Interviewer: The target is ApaG, a Co2+/Mg2+ efflux protein from Flavobacteriia: MTRKTINNIKISVKTNFRDDVSDVNHGSYLYNYRIVIQNLGINEIQLLRRYWKIEHLNHGASIVSGEGVVGEQPILQQNEVFAYMSGCQMIAPIGRMSGYYTFKDLVTGEVFPVEIPAFQLVYPAIMN

The starting binder is a nanobody: QVQLQESGGGLVQPGGSLRLSCSASGSILSILRAGWYRQALGKQRELVANIGSFDNTSYIDSVKGRFTISRDNAKNMVYLQMNSLKPEDTAVYFCNAVLLAYGELDDIAKYWGQGTQVTVSS

The two are predicted to dock like this:
């Protein structure tokens, strides 16, 4: 579990290797990642966009960006939690995801980035 | 409910071309991996080509340079362009996809189509 709080927004990340849908013999390593976002501030906020940098050890990096997460732009009141699960394919047995969300403070109109805590995606069989 | 449906198979002469299509229907958030497998009579199903979420592709050696996998995410379609077909390419071709679907607990699952016959005969 990796977590970080910036601008009173807490972001927690858990990852899970999906052996049932991976095909490691053909370089396909699939993971879920579960994100929990909590608004610890007093103002209502809305998640607008995501930006991901996805690094594949010895295979370069990719950028994924777009509006919302899992088809939503959730609005969070004070102390409200939004959780979602998504997935990615790695083409190497070791990788890393990092990035940020763009939020809007719906009271002030300010738009600001919140860093997503970086996390590694490691194929379990190489861990030892 | 997510379903995969192949089309575009048929009878073709050696040296000919076919384009297979795989349509994914249902509540789909993303295609994380898609591929084409084939099964010749009396043989085990084998991978032919894969395409990942960043359009990274791989092919078995026997089809490299002749087959091209591609996709259209806006239409939830996966394609296999098969050129310079040989009798040994005769098989039932199956679409396989690993999808993130919503309304099913937003989870990852693997799906198979029913297959489409490709016959290359002299």

Where do they meet?

Designer: On target strands carrying Leu30, Asn32, His56 and Ser86 through Gln89, and on loops carrying Arg18, Val21, Ser28 and Val70. All three of the nanobody's binding loops, the CDRs, take part. Numbering is sequential along each chain, not by an antibody scheme. Every structure and outcome here is a computed prediction, and real binding may differ.

Interviewer: Each mutant is compared with the best design so far, the incumbent. What about Leu32 to Asn in the binder's CDR1?

Designer: Leu32 rests against target Gly87. The change is expected to hurt badly, and the mutant has no reliable placement. Glycine leaves the strand's backbone exposed, and a short polar amide probably covers it poorly.

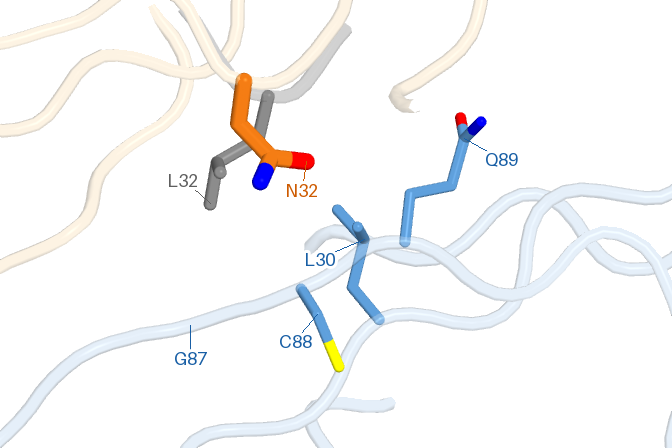
Leu32 to Asn, overlaid on the earlier pose near target Gly87, with the old side chain gray, the new one orange and target residues blue. These views use one predicted model apiece and draw its polar contacts as dashes; some don't hold up in repeat predictions, and the text doesn't count them.

Interviewer: And Val98 to Tyr, in CDR3?

Designer: Val98 sits against target Val21 and Leu30. Tyrosine is expected to hurt a great deal. No convincing complex forms, perhaps because the ring is too large for that hydrophobic spot.

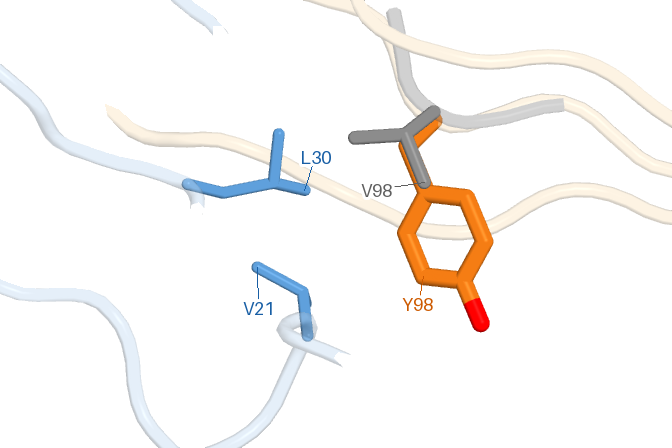
Val98 to Tyr, with target Val21 and Leu30.

Interviewer: What does Ala109 to Gly do?

Designer: This CDR3 alanine only grazes target Val21, and the change is expected to make little difference. Glycine has no steady contact. Binder Tyr102 gains target Val70, while binder Val98 loses target Leu30 and binder Ile108 loses target Asn32. The methyl seems dispensable, but the starting design stays.

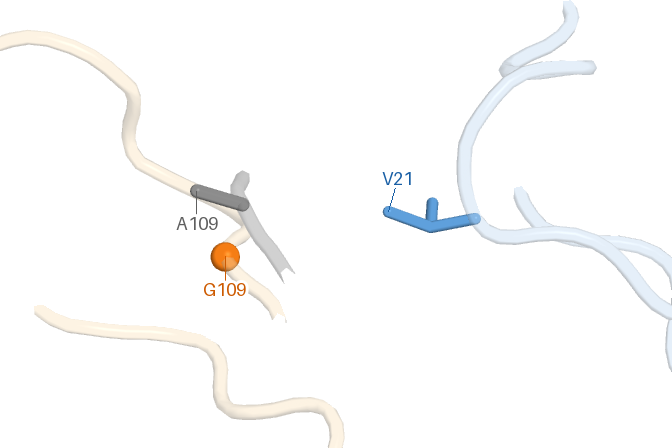
Ala109 to Gly, beside target Val21.

Interviewer: How about Arg33 to Lys, in CDR1?

Designer: Arg33 lies against target Ser28, hydrogen bonding to it and to the backbone of target Val21. Lysine is expected to hurt severely, leaving the pose uncertain. Positive charge alone is apparently insufficient; a single amine may not bridge both partners as arginine does.

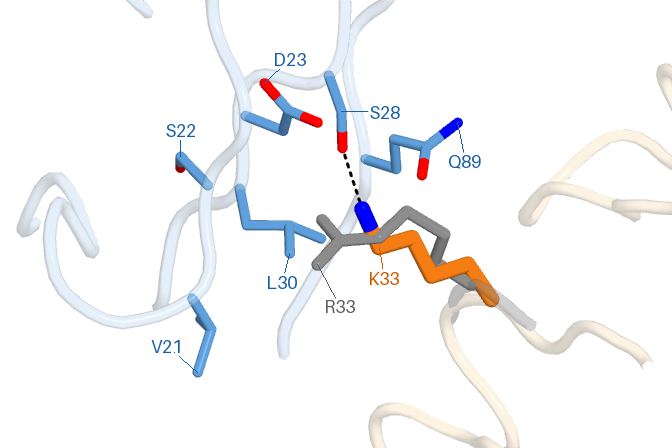
Arg33 to Lys, with target Val21, Ser28 and Gln89.

Interviewer: And Arg33 to Asp?

Designer: That replaces the same arginine, with its bonds to target Val21 and Ser28. It is expected to help, and this mutant becomes the incumbent. Asp33 hydrogen bonds to target Gln89, as does the backbone of binder Ser53. A short acceptor seems to suit that glutamine's amide, so hydrogen bond geometry probably matters more here than keeping the charge.

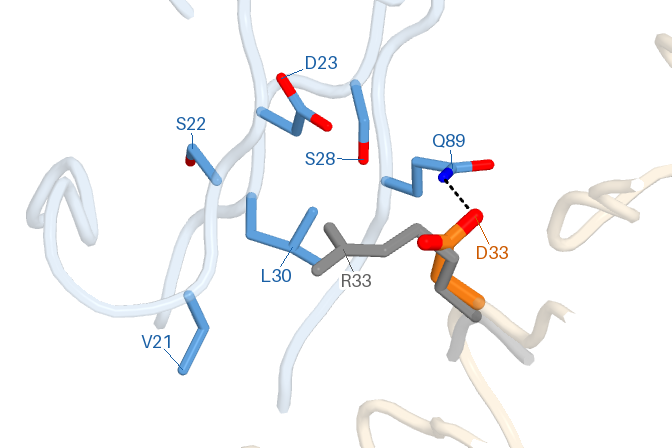
Arg33 to Asp, with target Val21, Ser28 and Gln89.

Interviewer: With Asp33 in place, what about Leu100 to Ala together with Ile108 to Ala?

Designer: Both are in CDR3. Leu100 contacts target Ser86, while Ile108 leans on target Arg18 and Val21 and bonds to Arg18 through its backbone. The pair is expected to hurt greatly, and no dependable pose remains. Lost hydrophobic bulk is the likely cause, though the two changes can't be separated.

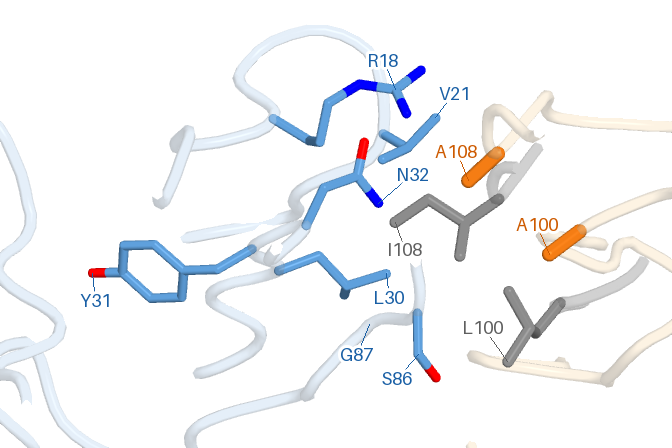
Leu100 to Ala and Ile108 to Ala, with target Arg18, Val21 and Ser86.

Interviewer: What happens with Asn56 to Arg, in CDR2?

Designer: Asn56 just brushes target Gln89 and Ile91. Arginine is expected to hurt considerably, with the binder no longer clearly placed. Such light contacts don't explain so large an effect.

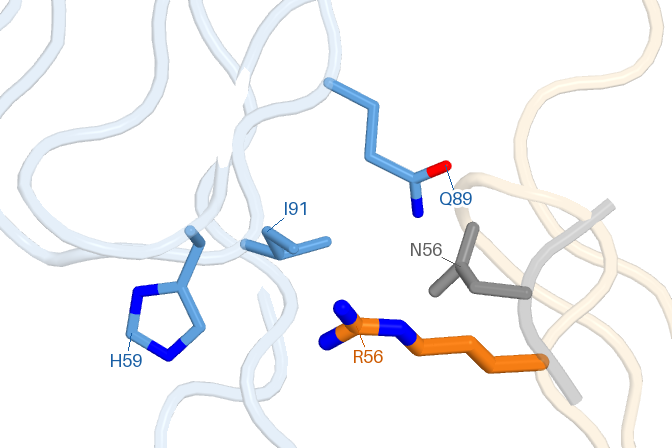
Asn56 to Arg, near target Gln89 and Ile91.

Interviewer: Take Asp107 to Thr with Ile108 to Gln.

Designer: In the incumbent, CDR3's Asp107 forms a salt bridge with target Arg18 and a hydrogen bond with target Asn32. Ile108 lies against target Arg18 and Val21. Together the changes are expected to hurt heavily, and the docking becomes unreliable. One removes a charge and the other makes a hydrophobic contact polar, so either could be responsible.

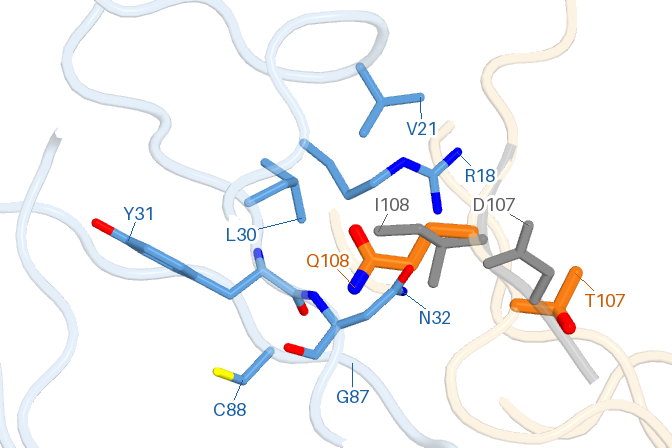
Asp107 to Thr and Ile108 to Gln, overlaid on the earlier pose near target Arg18, Val21 and Asn32.

Interviewer: What about Gly52 to Lys, in CDR2?

Designer: Gly52 makes only faint contact with target Gln89. Lysine is expected to hurt. It bonds to the backbone of target His26 and lies along target Gly27, Ser28, Gln89 and Ile91. Binder Leu32 and Asp33 find new contacts but lose their respective holds on target Gly87 and Gln89, and binder Phe54 leaves target Ile54. The added bulk may push its neighbours out of better positions.

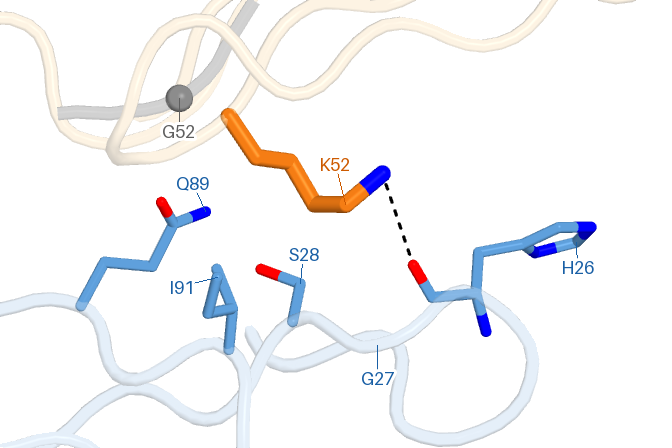
Gly52 to Lys, with target His26, Ser28, Gln89 and Ile91.

Interviewer: And Asp107 to Tyr alone?

Designer: Asp107 pairs with target Arg18 and Asn32. The change is expected to hurt sharply, and no trustworthy pose emerges. A bulky neutral ring can't make the salt bridge, which suggests that a small acid matters here.

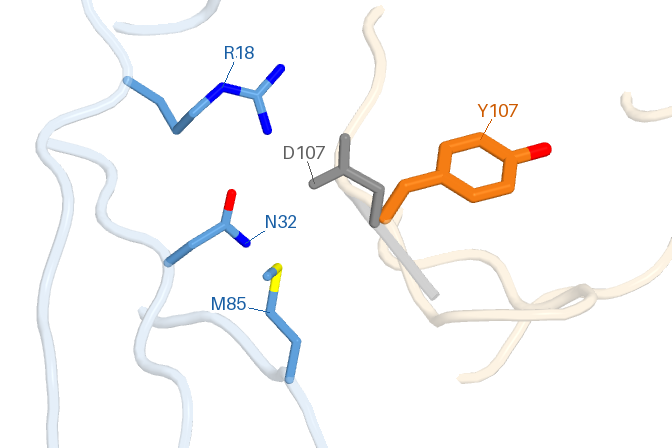
Asp107 to Tyr, with target Arg18, Asn32 and Met85.

Interviewer: How does Leu32 to Ile fare?

Designer: Leu32 now touches both target Leu30 and Gly87. Isoleucine is expected to hurt badly, leaving the complex ill defined. The two are equally large and similarly hydrophobic, so shape is the likely issue: isoleucine branches right beside the backbone.

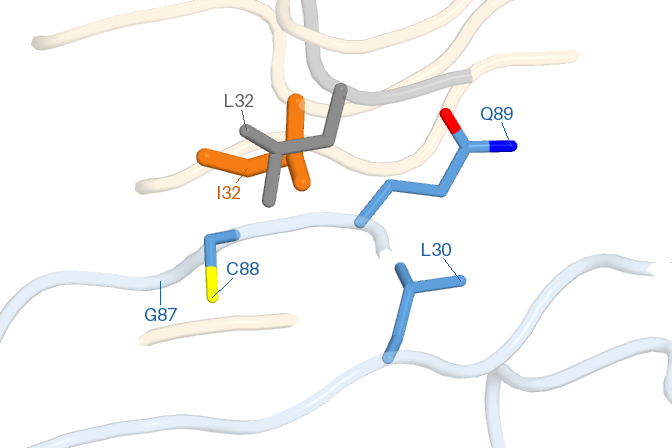
Leu32 to Ile, with target Leu30 and Gly87.

Interviewer: And Leu32 to Tyr?

Designer: Starting from those same contacts with target Leu30 and Gly87, tyrosine is expected to help, giving a new incumbent. Tyr32 keeps both, extends over target Cys88 and Gln89, and hydrogen bonds to the Gly87 backbone. Binder Asp33 adds a bond to target Ser28, and binder Ser53 adds one to target Gln89. A flat ring with a polar tip seems well matched to the exposed strand.

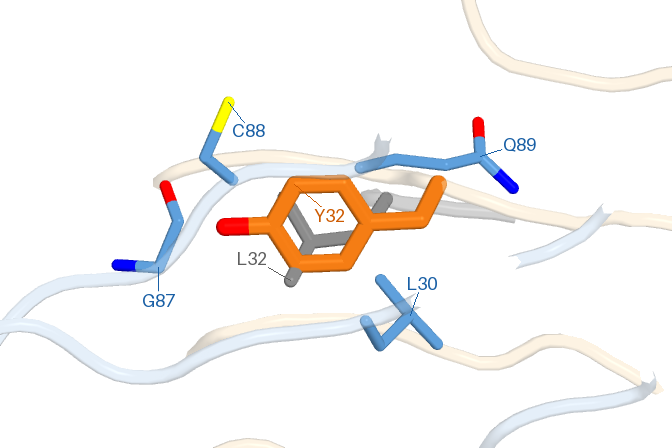
Leu32 to Tyr, with target Leu30, Gly87, Cys88 and Gln89.

Interviewer: On that background, what about Ser53 to Gly with Asn56 to Arg?

Designer: In CDR2, Ser53 bonds to target Gln89 through both side chain and backbone, and Asn56 skims target Ile91. The pair is expected to help greatly, and it becomes the incumbent. Both new residues only brush target Ile91, with Gly53 also grazing Gln89. Binder Tyr32 gains a backbone bond to target Gln89, and binder Ile108 reaches target Leu30. Binder Phe54 loses target Ser62, and binder Val98 and Lys110 lose target Val21.

Interviewer: But Arg56 was unfavorable before.

Designer: Yes, when the binder still had Leu32 and Ser53, so context seems to matter. Glycine may let the loop settle differently, but the contacts don't clearly explain the gain, and neither change can take the credit alone.

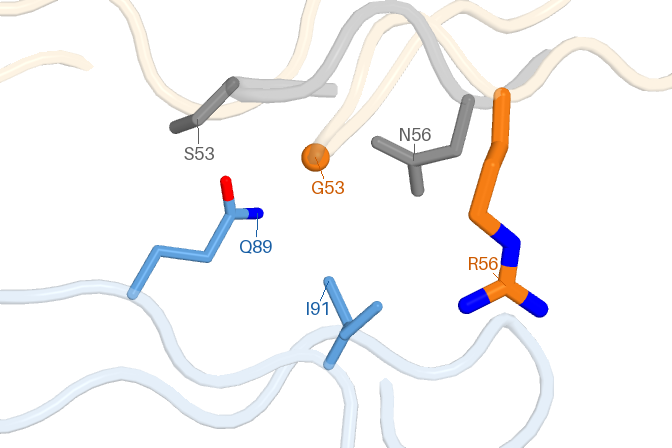
Ser53 to Gly and Asn56 to Arg, with target Gln89 and Ile91.

Interviewer: What does Tyr32 to Thr do?

Designer: Tyr32 covers target Leu30 and Gly87 through Gln89, with two hydrogen bonds to that strand. Threonine is expected to hurt severely, and the binder finds no settled position. It keeps a hydroxyl but probably lacks the reach, and it branches early like isoleucine.

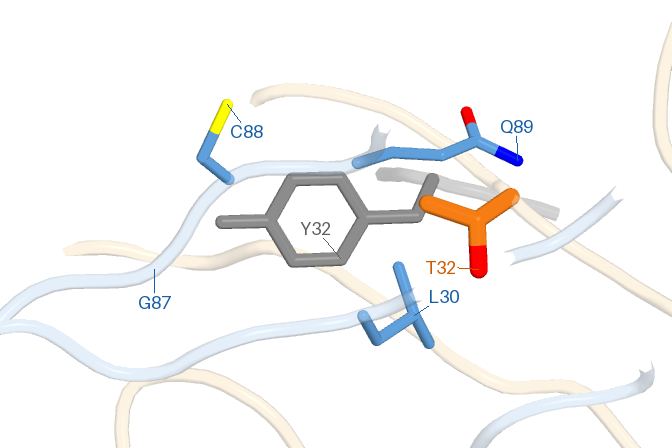
Tyr32 to Thr, with target Leu30, Gly87, Cys88 and Gln89.

Interviewer: And Tyr32 to Ser with Gly52 to Tyr?

Designer: Tyr32 has that broad hold on the strand, while Gly52 hardly meets target Gln89. This mutant is expected to hurt a lot. Ser32 makes only a hydrogen bond to target Gln89, and Tyr52 rests on and bonds to target His26. Binder Arg56, Val98 and Leu100 gain contacts, while binder Ile108 loses target Leu30. A ring at 52 apparently can't make up for the one lost at 32, and it may do harm itself.

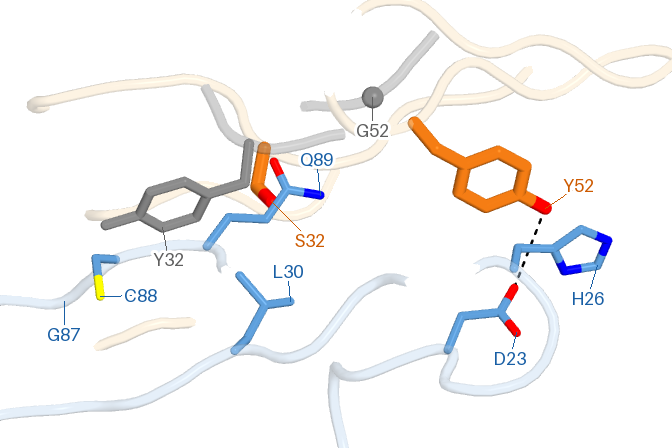
Tyr32 to Ser and Gly52 to Tyr, with target His26, Gly87 and Gln89.

Interviewer: How about Arg56 to Trp?

Designer: Arg56 has just a glancing contact with target Ile91. Tryptophan is expected to hurt substantially. It makes a similarly faint contact with target His26 instead, and again the contacts at this position don't account for the result.

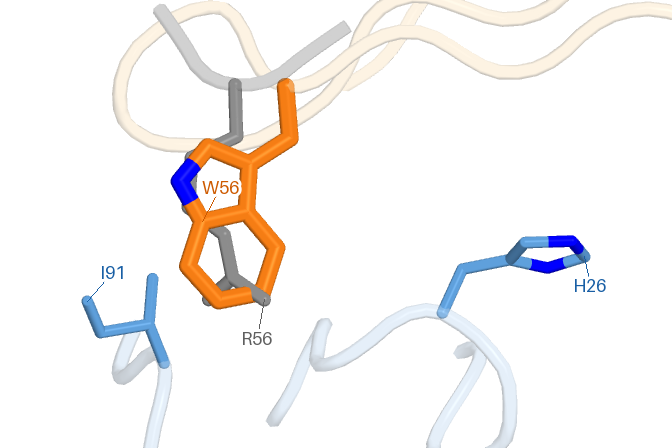
Arg56 to Trp, with target His26 and Ile91.

Interviewer: And Gly53 to Tyr?

Designer: Gly53 lightly touches target Gln89 and Ile91. The change is expected to hurt greatly. Tyr53 presses against Gln89 and the pose shifts, costing binder Tyr32 its backbone bond to Gln89 and binder Ile108 its contact with target Leu30. There seems to be too little room for a ring.

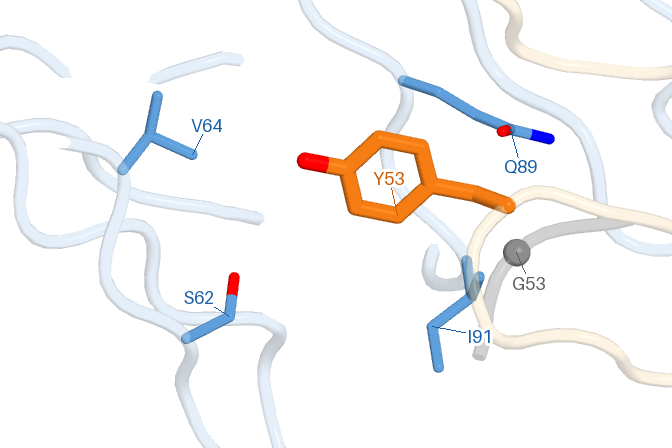
Gly53 to Tyr, with target Ser62, Val64, Gln89 and Ile91.

Interviewer: Which design comes out best overall?

Designer: The one carrying Leu32 to Tyr, Arg33 to Asp, Ser53 to Gly and Asn56 to Arg. It is predicted to be far better than the start, with a confidently modelled interface.

Its sequence is: QVQLQESGGGLVQPGGSLRLSCSASGSILSIYDAGWYRQALGKQRELVANIGGFDRTSYIDSVKGRFTISRDNAKNMVYLQMNSLKPEDTAVYFCNAVLLAYGELDDIAKYWGQGTQVTVSS

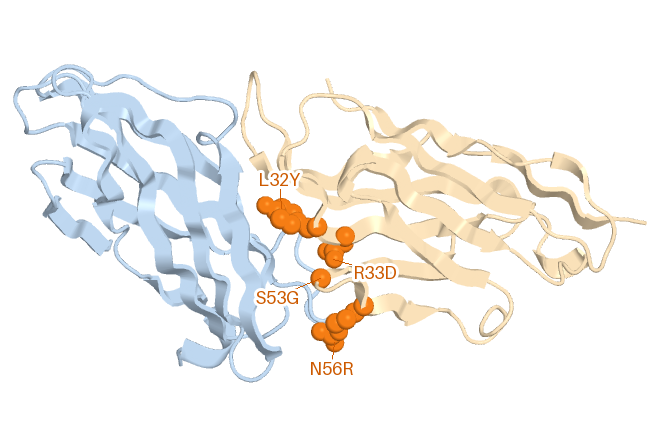
The final complex, with the target pale blue, the binder pale orange and the side chains that differ from the start as orange spheres.

Interviewer: So what does this target want from a binder?

Designer: The predictions favor tyrosine at binder position 32, spread over target Leu30 and Gly87 through Gln89, beside an aspartate at 33 that bonds to target Ser28 and Gln89. In CDR3 they favor an acid at 107 for target Arg18, a compact valine at 98, and hydrophobic bulk at 100 and 108 against target Ser86, Val21 and Leu30, though those two are only changed alongside other residues. Binder Leu29 on target Val70 and binder Phe54 on target His56 and Ile91 complete the interface but are never varied.

In CDR2 they favor glycine at 52 and 53, with arginine at 56 only in the company of Tyr32 and Gly53. They disfavor short polar or early-branching side chains at 32, lysine at 33, bulk at 52, 53 or 98, tryptophan at 56, and losing the acid at 107.